# Designing a minibinder against a CopG domain protein

A phenylalanine, with its large nonpolar ring, sits in a loop of the target among mostly polar and charged neighbors. The target is a ribbon-helix-helix CopG domain-containing protein from Enterobacterales, and the sequence used here may be just one domain of it.

Target sequence: MIAVSLPDDLLAKLDDVVAKTGKKRSYLIRESLSIYLESIEHMNTDKKVELKTSKPFYETLIEEFKESTELVTDARKSPFTMFSDNGKLYVLNAKGNTRALDESSVNKFFDAFKATGSASPISYHDITFNSSYLLAALKNLMEREAL

The starting binder has 73 residues and three helices: SDADVYFSEEVMRRAVNEIKQEAALYEDDPARRARLVAVALFYHDMFLATVDPEVKQGFGRALWYHVEDFVNQ

Here is the predicted structure of the unmutated complex.
Amino acid sequence: MIAVSLPDDLLAKLDDVVAKTGKKRSYLIRESLSIYLESIEHMNTDKKVELKTSKPFYETLIEEFKESTELVTDARKSPFTMFSDNGKLYVLNAKGNTRALDESSVNKFFDAFKATGSASPISYHDITFNSSYLLAALKNLMEREAL
Amino acid sequence: SDADVYFSEEVMRRAVNEIKQEAALYEDDPARRARLVAVALFYHDMFLATVDPEVKQGFGRALWYHVEDFVNQ
Repeated sequence: MIAVSLPDDLLAKLDDVVAKTGKKRSYLIRESLSIYLESIEHMNTDKKVELKTSKPFYETLIEEFKESTELVTDARKSPFTMFSDNGKLYVLNAKGNTRALDESSVNKFFDAFKATGSASPISYHDITFNSSYLLAALKNLMEREAL
Repeated sequence: SDADVYFSEEVMRRAVNEIKQEAALYEDDPARRARLVAVALFYHDMFLATVDPEVKQGFGRALWYHVEDFVNQ
């Protein structure tokens, strides 16, 4: 057991969230710290990767996932299905929601991946919230030698 | 390297807006929608109130993963 001192303004805001959500102070603090510490552990695997392709990544995904393909995200092990339909790229997540992937964001993701080689989804925080899906798809295509 | 990951106030604002939109589209339970948004607002407020740069960035990561976790269900 440890004791932590929070600045008064942070404590007031924490208590506002407690009142609004019904979640306890200790839960919110523990959850915040757990997420932060876990994210630090995953940042240690960066490497630069040079991949050359003449085709936009979105188009590659459209072509390679015409047949529905079951995939798993690397860190969370969340199952999902990737498929294309009528020239659009989709993910069906484990909750059963079908999400369209934006072409511009997918191509920007791949440009950033070529520049850094990062396998960490949060490295793409300013581009997309779908980076876990895209990294899994990318790994699958690399294993198939489709890139 | 992940050392290039940086959470600005603008990035935090976009993440709050994203979970508001995502919860509205994909969460049918009004109480759960409210909780999803309330947790995001908590991390956003903690980010704004925190002075220590390292702890501040930690709240940025917490907010990002909060949204990504809902999206990546």

All structures here are computed, and every effect on binding is a judgment drawn from a modelled interface, not a measurement. Each round mutates the best binder so far, called the template, and is compared with it. The first template is the starting binder, which has no reliably predicted position on the target.

1. A15F is predicted to weaken binding. It replaces a methyl group in binder helix 1 with a bulky ring. Neither version docks convincingly, so there are no contacts to explain the result. The template keeps A15.

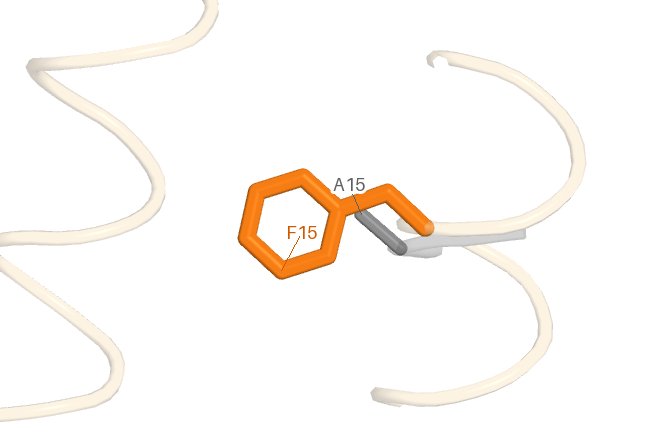
A15F, with the old binder overlaid on the new pose and no target residue near enough to draw; close-ups show the old side chain in gray, the new in orange and target residues in blue. Each close-up shows one of several predicted models, with close polar atoms joined by dashes; the text counts only contacts that most of the models share.

2. D2V + E27F + E54D + A62P is predicted to be deleterious. Two loop acids become hydrophobic, while helix 3 gets a shorter acid and a proline. Proline tends to break helices and is a plausible culprit, but with no dependable pose before or after, that is a guess. The set is dropped.

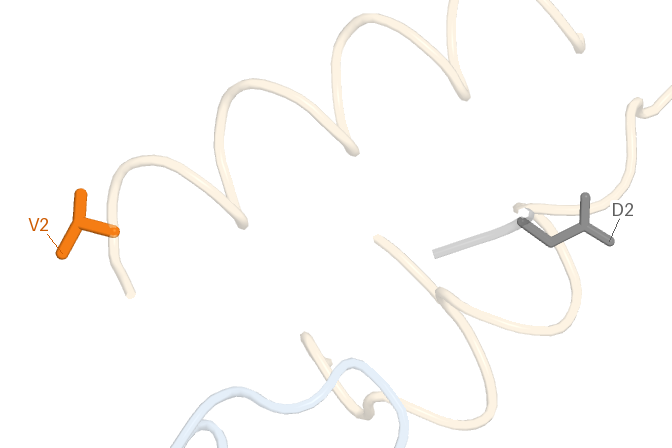
D2V, with the old binder overlaid on the new pose and no target residue in range.

3. E18D is expected to reduce affinity. The charge stays, but this helix 1 side chain loses a methylene and becomes less suited to a helix. Placement on the target remains uncertain, so the cause is unclear. E18 stays.

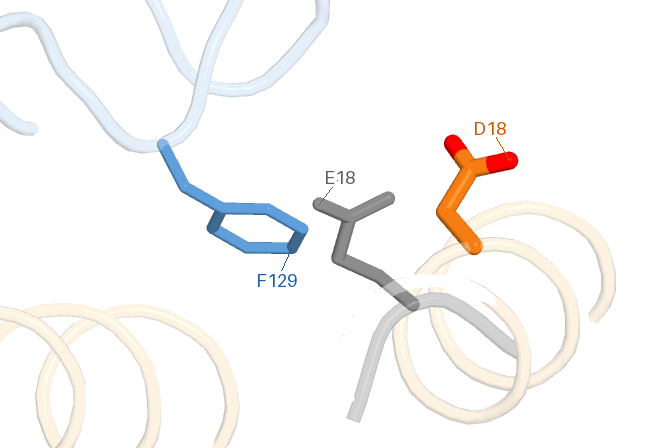
E18D beside target F129.

4. For A38S + F42I + A49L + R61K, the prediction is weaker binding. Three mutations alter size or polarity in helix 2, and the other exchanges one positive residue for another in helix 3. No trustworthy interface emerges to tell them apart, and none is kept.

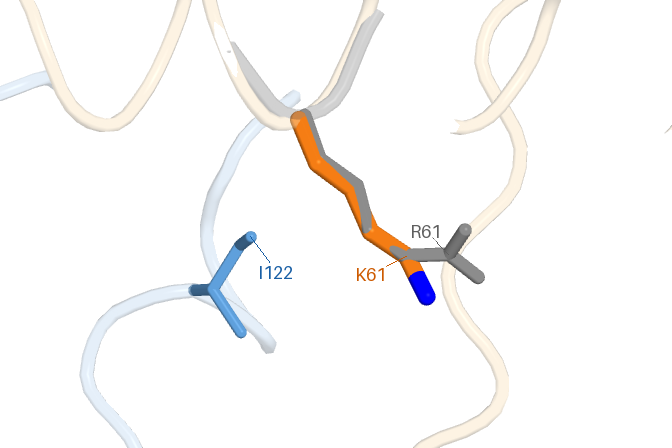
R61K near target I122, with the old binder overlaid on the new pose.

5. E18D + F42Y + M46F + R61Q is predicted to be deleterious. The shorter acid at 18 now comes with altered aromatic content in helix 2 and a lost charge in helix 3. Docking is again too uncertain to interpret, and the starting binder remains the template.

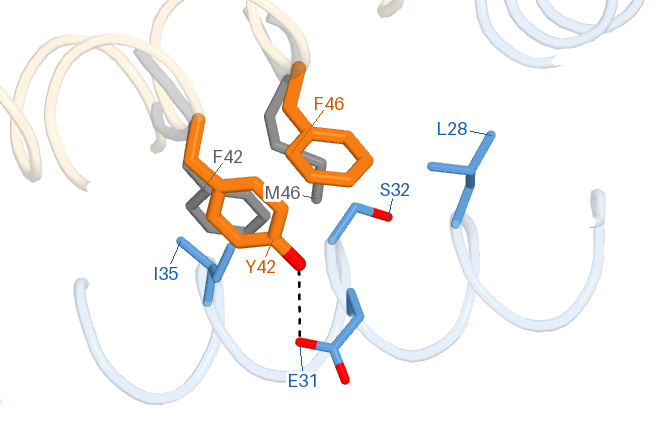
F42Y + M46F with target L28, E31, S32 and I35, the old binder overlaid on the new pose.

6. D69S + F70M is predicted to be roughly neutral. Contacts do appear at the end of helix 3: S69 grazes target R76, while M70 rests against target K95 and hydrogen bonds to it through the binder backbone. They bring no clear advantage, so the template is unchanged.

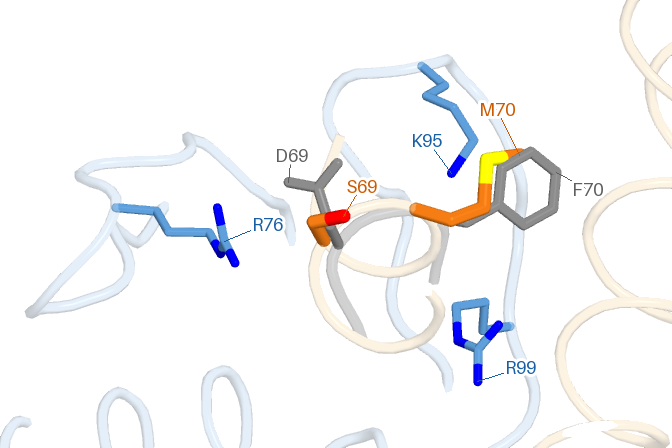
D69S + F70M with target R76, K95 and R99.

7. Y26F + E68M is predicted to strengthen binding. The binder now takes up a defined position. F26, in helix 1, lies against target N97, T98 and R99, and M68, in helix 3, meets the target's loop phenylalanine, F129. Removing a hydroxyl and a charge probably makes both surfaces easier to bury, although neither mutation can be credited alone. This becomes the template.

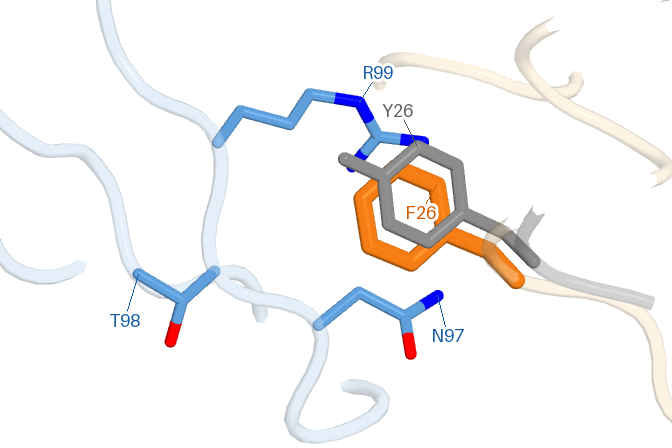
Y26F against target N97, T98 and R99.

8. S1E + V5D + E18L + N72M is expected to reduce affinity sharply, and the defined pose disappears. In the template, S1 has no lasting contact, V5 touches target I122 and H125, E18 leans on target F129, and the backbone of N72 hydrogen bonds to target S78. A charge placed against I122 is one likely cost, but the mutations are not separated. All are discarded.

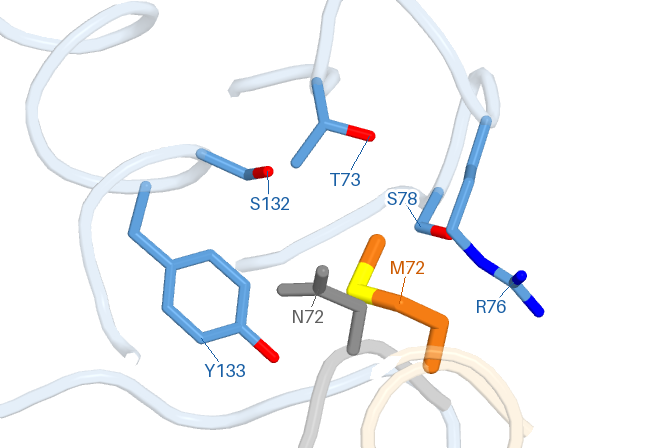
N72M with target T73, R76, S78, S132 and Y133, the variant overlaid on the template's pose.

9. F26K + Q73E is predicted to weaken binding, and the docking becomes unreliable. The F26 ring had covered target N97, T98 and R99, and lysine would bring a positive charge near that arginine. Terminal Q73 had hydrogen bonded to target N93 and K95. An acid might seem a good partner for K95, but any such benefit fails to rescue the pair, which is rejected.

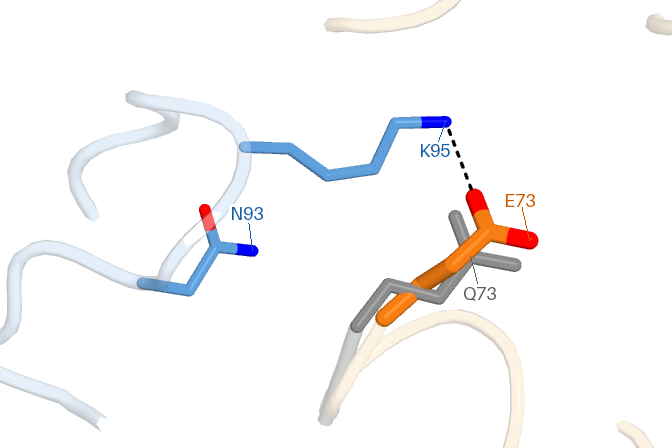
Q73E with target N93 and K95.

10. A15L + E18L + D69F + V71W is predicted to be strongly deleterious, leaving no credible pose. Binder A15 and E18 had both touched target F129, D69 had formed a salt bridge with target R76, and V71 had nestled against target R99 while its backbone hydrogen bonded to N93, R99 and Y133. Crowding and the lost salt bridge may both contribute. The template stands.

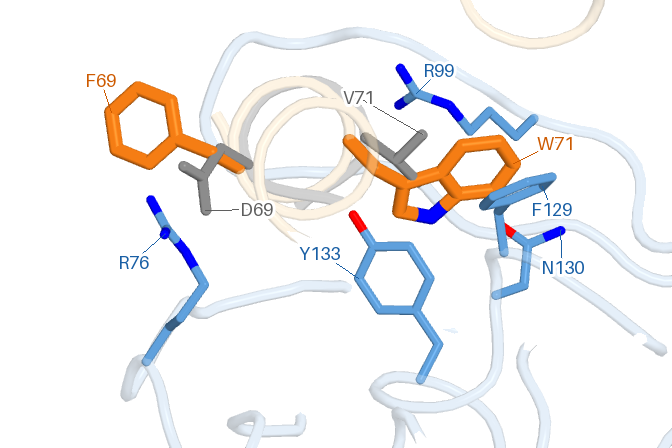
D69F + V71W with target R76, R99, F129, N130 and Y133, the variant overlaid on the template's pose.

11. E18Y is expected to enhance affinity. Both the old and new side chains touch target F129, and here a single mutation earns the credit. An aromatic ring probably offers F129 a broader nonpolar face than glutamate does, while the hydroxyl can stay in contact with water. Y18 enters the template.

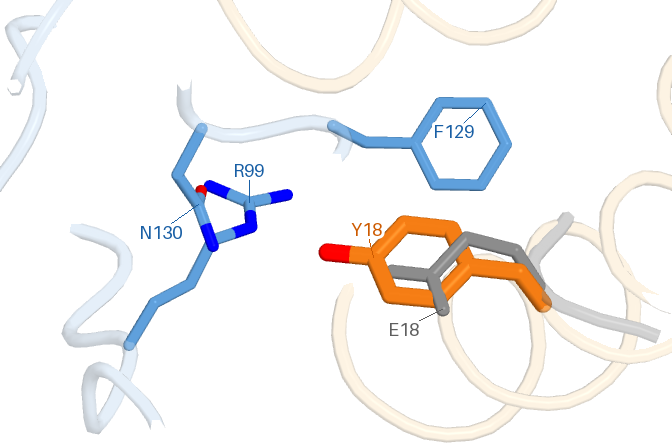
E18Y with target R99, F129 and N130.

12. With Y6H + V71Q, predicted binding weakens greatly and the binder loses its settled position. Y6 had used its backbone to hydrogen bond to target H125. V71 had lain against target R99 and Y133, with backbone bonds to both and to N93. A longer, polar side chain may fit that spot poorly, though this round alone cannot assign blame. Neither mutation is kept.

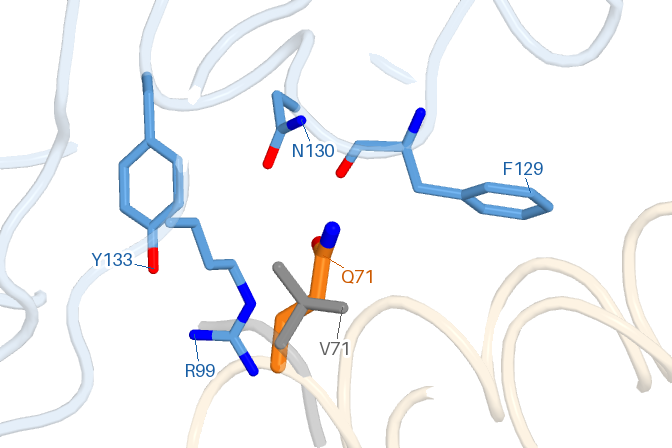
V71Q with target R99, F129, N130 and Y133, the variant overlaid on the template's pose.

13. Y6H + V11N + A38E + P53E is predicted to be beneficial. H6 preserves the backbone bond to target H125, which points to V71Q as the likelier problem in round 12. Where V11 only brushed target H125 and D126, N11 sits against H125. Positions 38 and 53 make no persistent target contact before or after, and binder Q73 loses a hydrogen bond to target K95. The closer fit at H125 may help, but it is not tested alone. All four mutations carry forward.

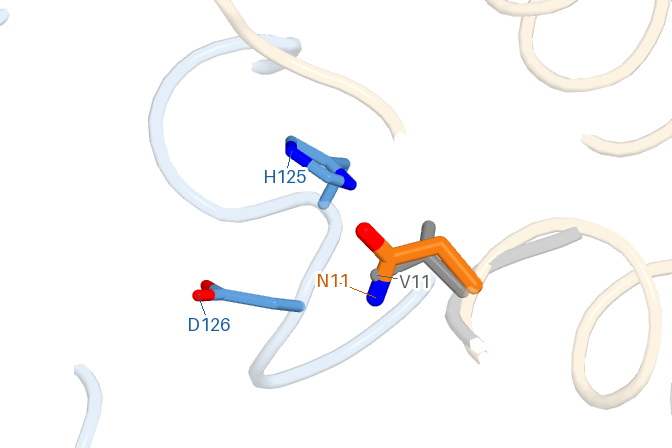
V11N with target H125 and D126, the old binder overlaid on the new pose.

14. A3D + I19M + V55E + G58R is predicted to strengthen binding. The contacts do not explain this: none of these positions holds on to the target in either version, and binder R14 even loses its hydrogen bond to the backbone of target D126. An indirect effect is possible, since replacing glycine often steadies a helix. The whole set joins the template.

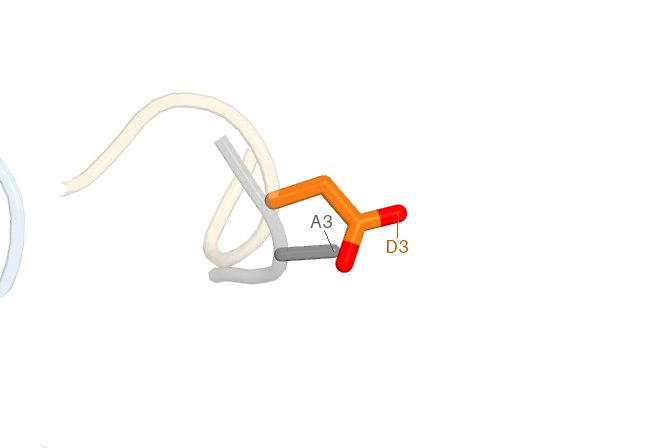
A3D, with no target residue close enough to draw.

15. V67L is expected to reduce affinity. Either residue reaches target F129 from helix 3, but with leucine present, binder A15 loses its own contact with that ring. The extra carbon seems to disturb how the two helices share F129. V67 is retained.

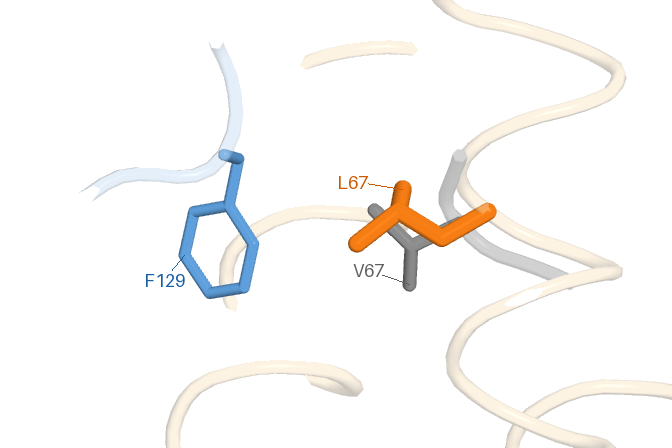
V67L beside target F129.

16. V5Y is predicted to be deleterious. Tyrosine touches the same target residues as valine, I122 and H125, so the contacts give no clear reason. A compact side chain may simply suit this part of the binder's N-terminal loop better. The template keeps V5.

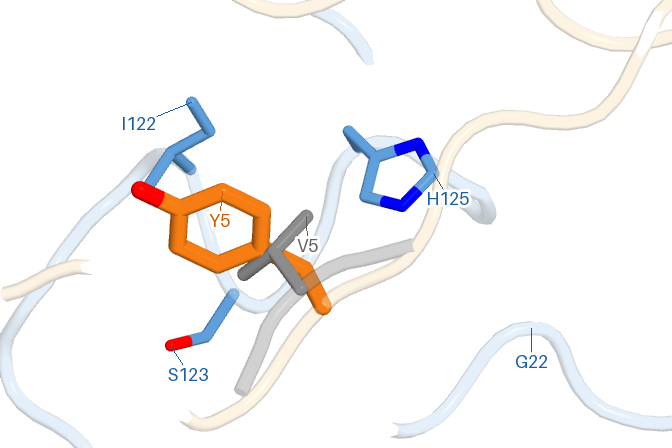
V5Y with target G22, I122, S123 and H125, the old binder overlaid on the new pose.

17. D2R + A15Q + Y18L + M68E is predicted to weaken binding severely. The binder shifts, and position 2 trades light contact with target S120 and I122 for a glancing one with target S39. Q15 and L18 still touch target F129, but E68 leaves it for a salt bridge with target R76 and a hydrogen bond to target S132. Binder D69 and N72 gain packing against target R76 and Y133 respectively, while binder N11 and V71 lose theirs against H125 and Y133. The new polar bonds apparently cannot make up for poorer coverage of F129 and the shifted fit. The set is rejected.

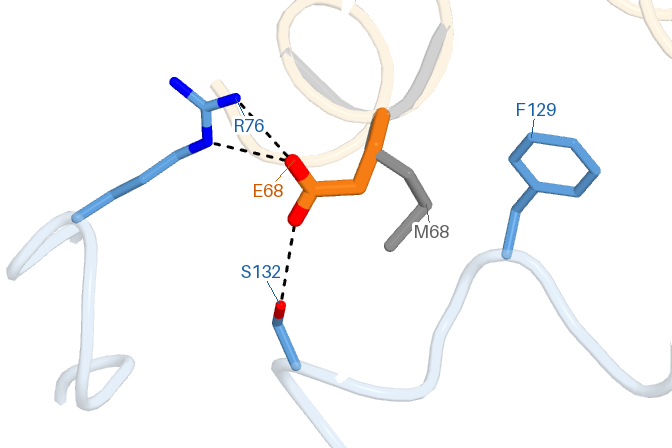
M68E with target R76, F129 and S132, the old binder overlaid on the new pose.

18. F7M + Y18W + E22I + F26S is expected to reduce affinity greatly, and no reliable pose survives. Several contacts are disturbed at once: F7 on target I122 and H125, Y18 on target F129, the salt bridge from E22 to target R99, and F26 on target N97, T98 and R99. Isoleucine cannot form that bridge and serine offers little surface, but the individual costs are unknown. The template is unchanged.

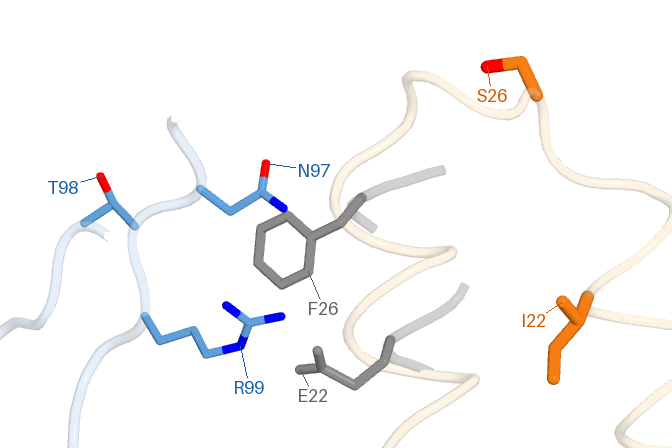
E22I + F26S with target N97, T98 and R99, the variant overlaid on the template's pose.

The best design overall comes from round 14 and carries A3D + Y6H + V11N + E18Y + I19M + Y26F + A38E + P53E + V55E + G58R + E68M. It is predicted to bind far better than the starting binder, with a confidently modelled interface.

Final sequence: SDDDVHFSEENMRRAVNYMKQEAALFEDDPARRARLVEVALFYHDMFLATVDEEEKQRFGRALWYHVMDFVNQ

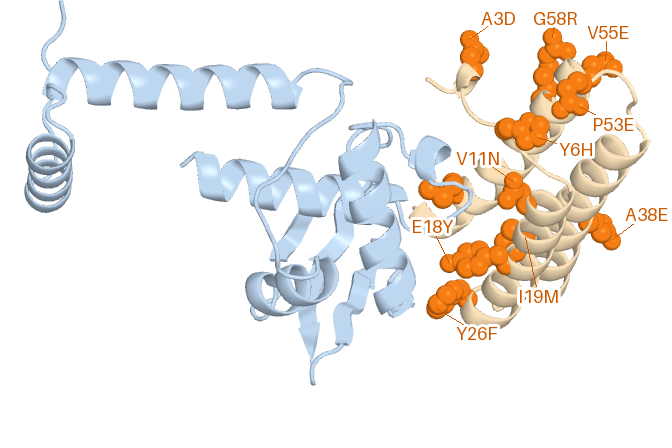
The final complex, with the target in pale blue, the binder in pale orange and the side chains that differ from the start as orange spheres.

The predictions favor a binder that surrounds target F129 with closely fitted, largely nonpolar side chains: alanine at 15, tyrosine at 18, tryptophan at 64, valine at 67 and methionine at 68. Single mutations support the choices at 18 and 67 most directly. Target I122 and H125 form a second patch, covered by binder V5, F7 and W64, where position 5 does better with valine than tyrosine. Binder R61 and Y65 add to the cover on I122, while N11 and the backbone of H6 engage H125. Binder F26 provides a ring for the target strand from N97 to R99.

Around these patches, the models pair binder acids with target bases: E22 with R99, E27 with K95 and D69 with R76. The binder's C-terminal V71, N72 and Q73 hydrogen bond, largely through their backbone, to target S78, N93, A94, K95, R99, S132 and Y133. The predictions argue against extra bulk at binder positions 5 and 67. More tentatively, since these mutations come in groups, they disfavor charge at 5 or 68, leucine at 18, losing the ring at 26, and replacing the compact valine at 71.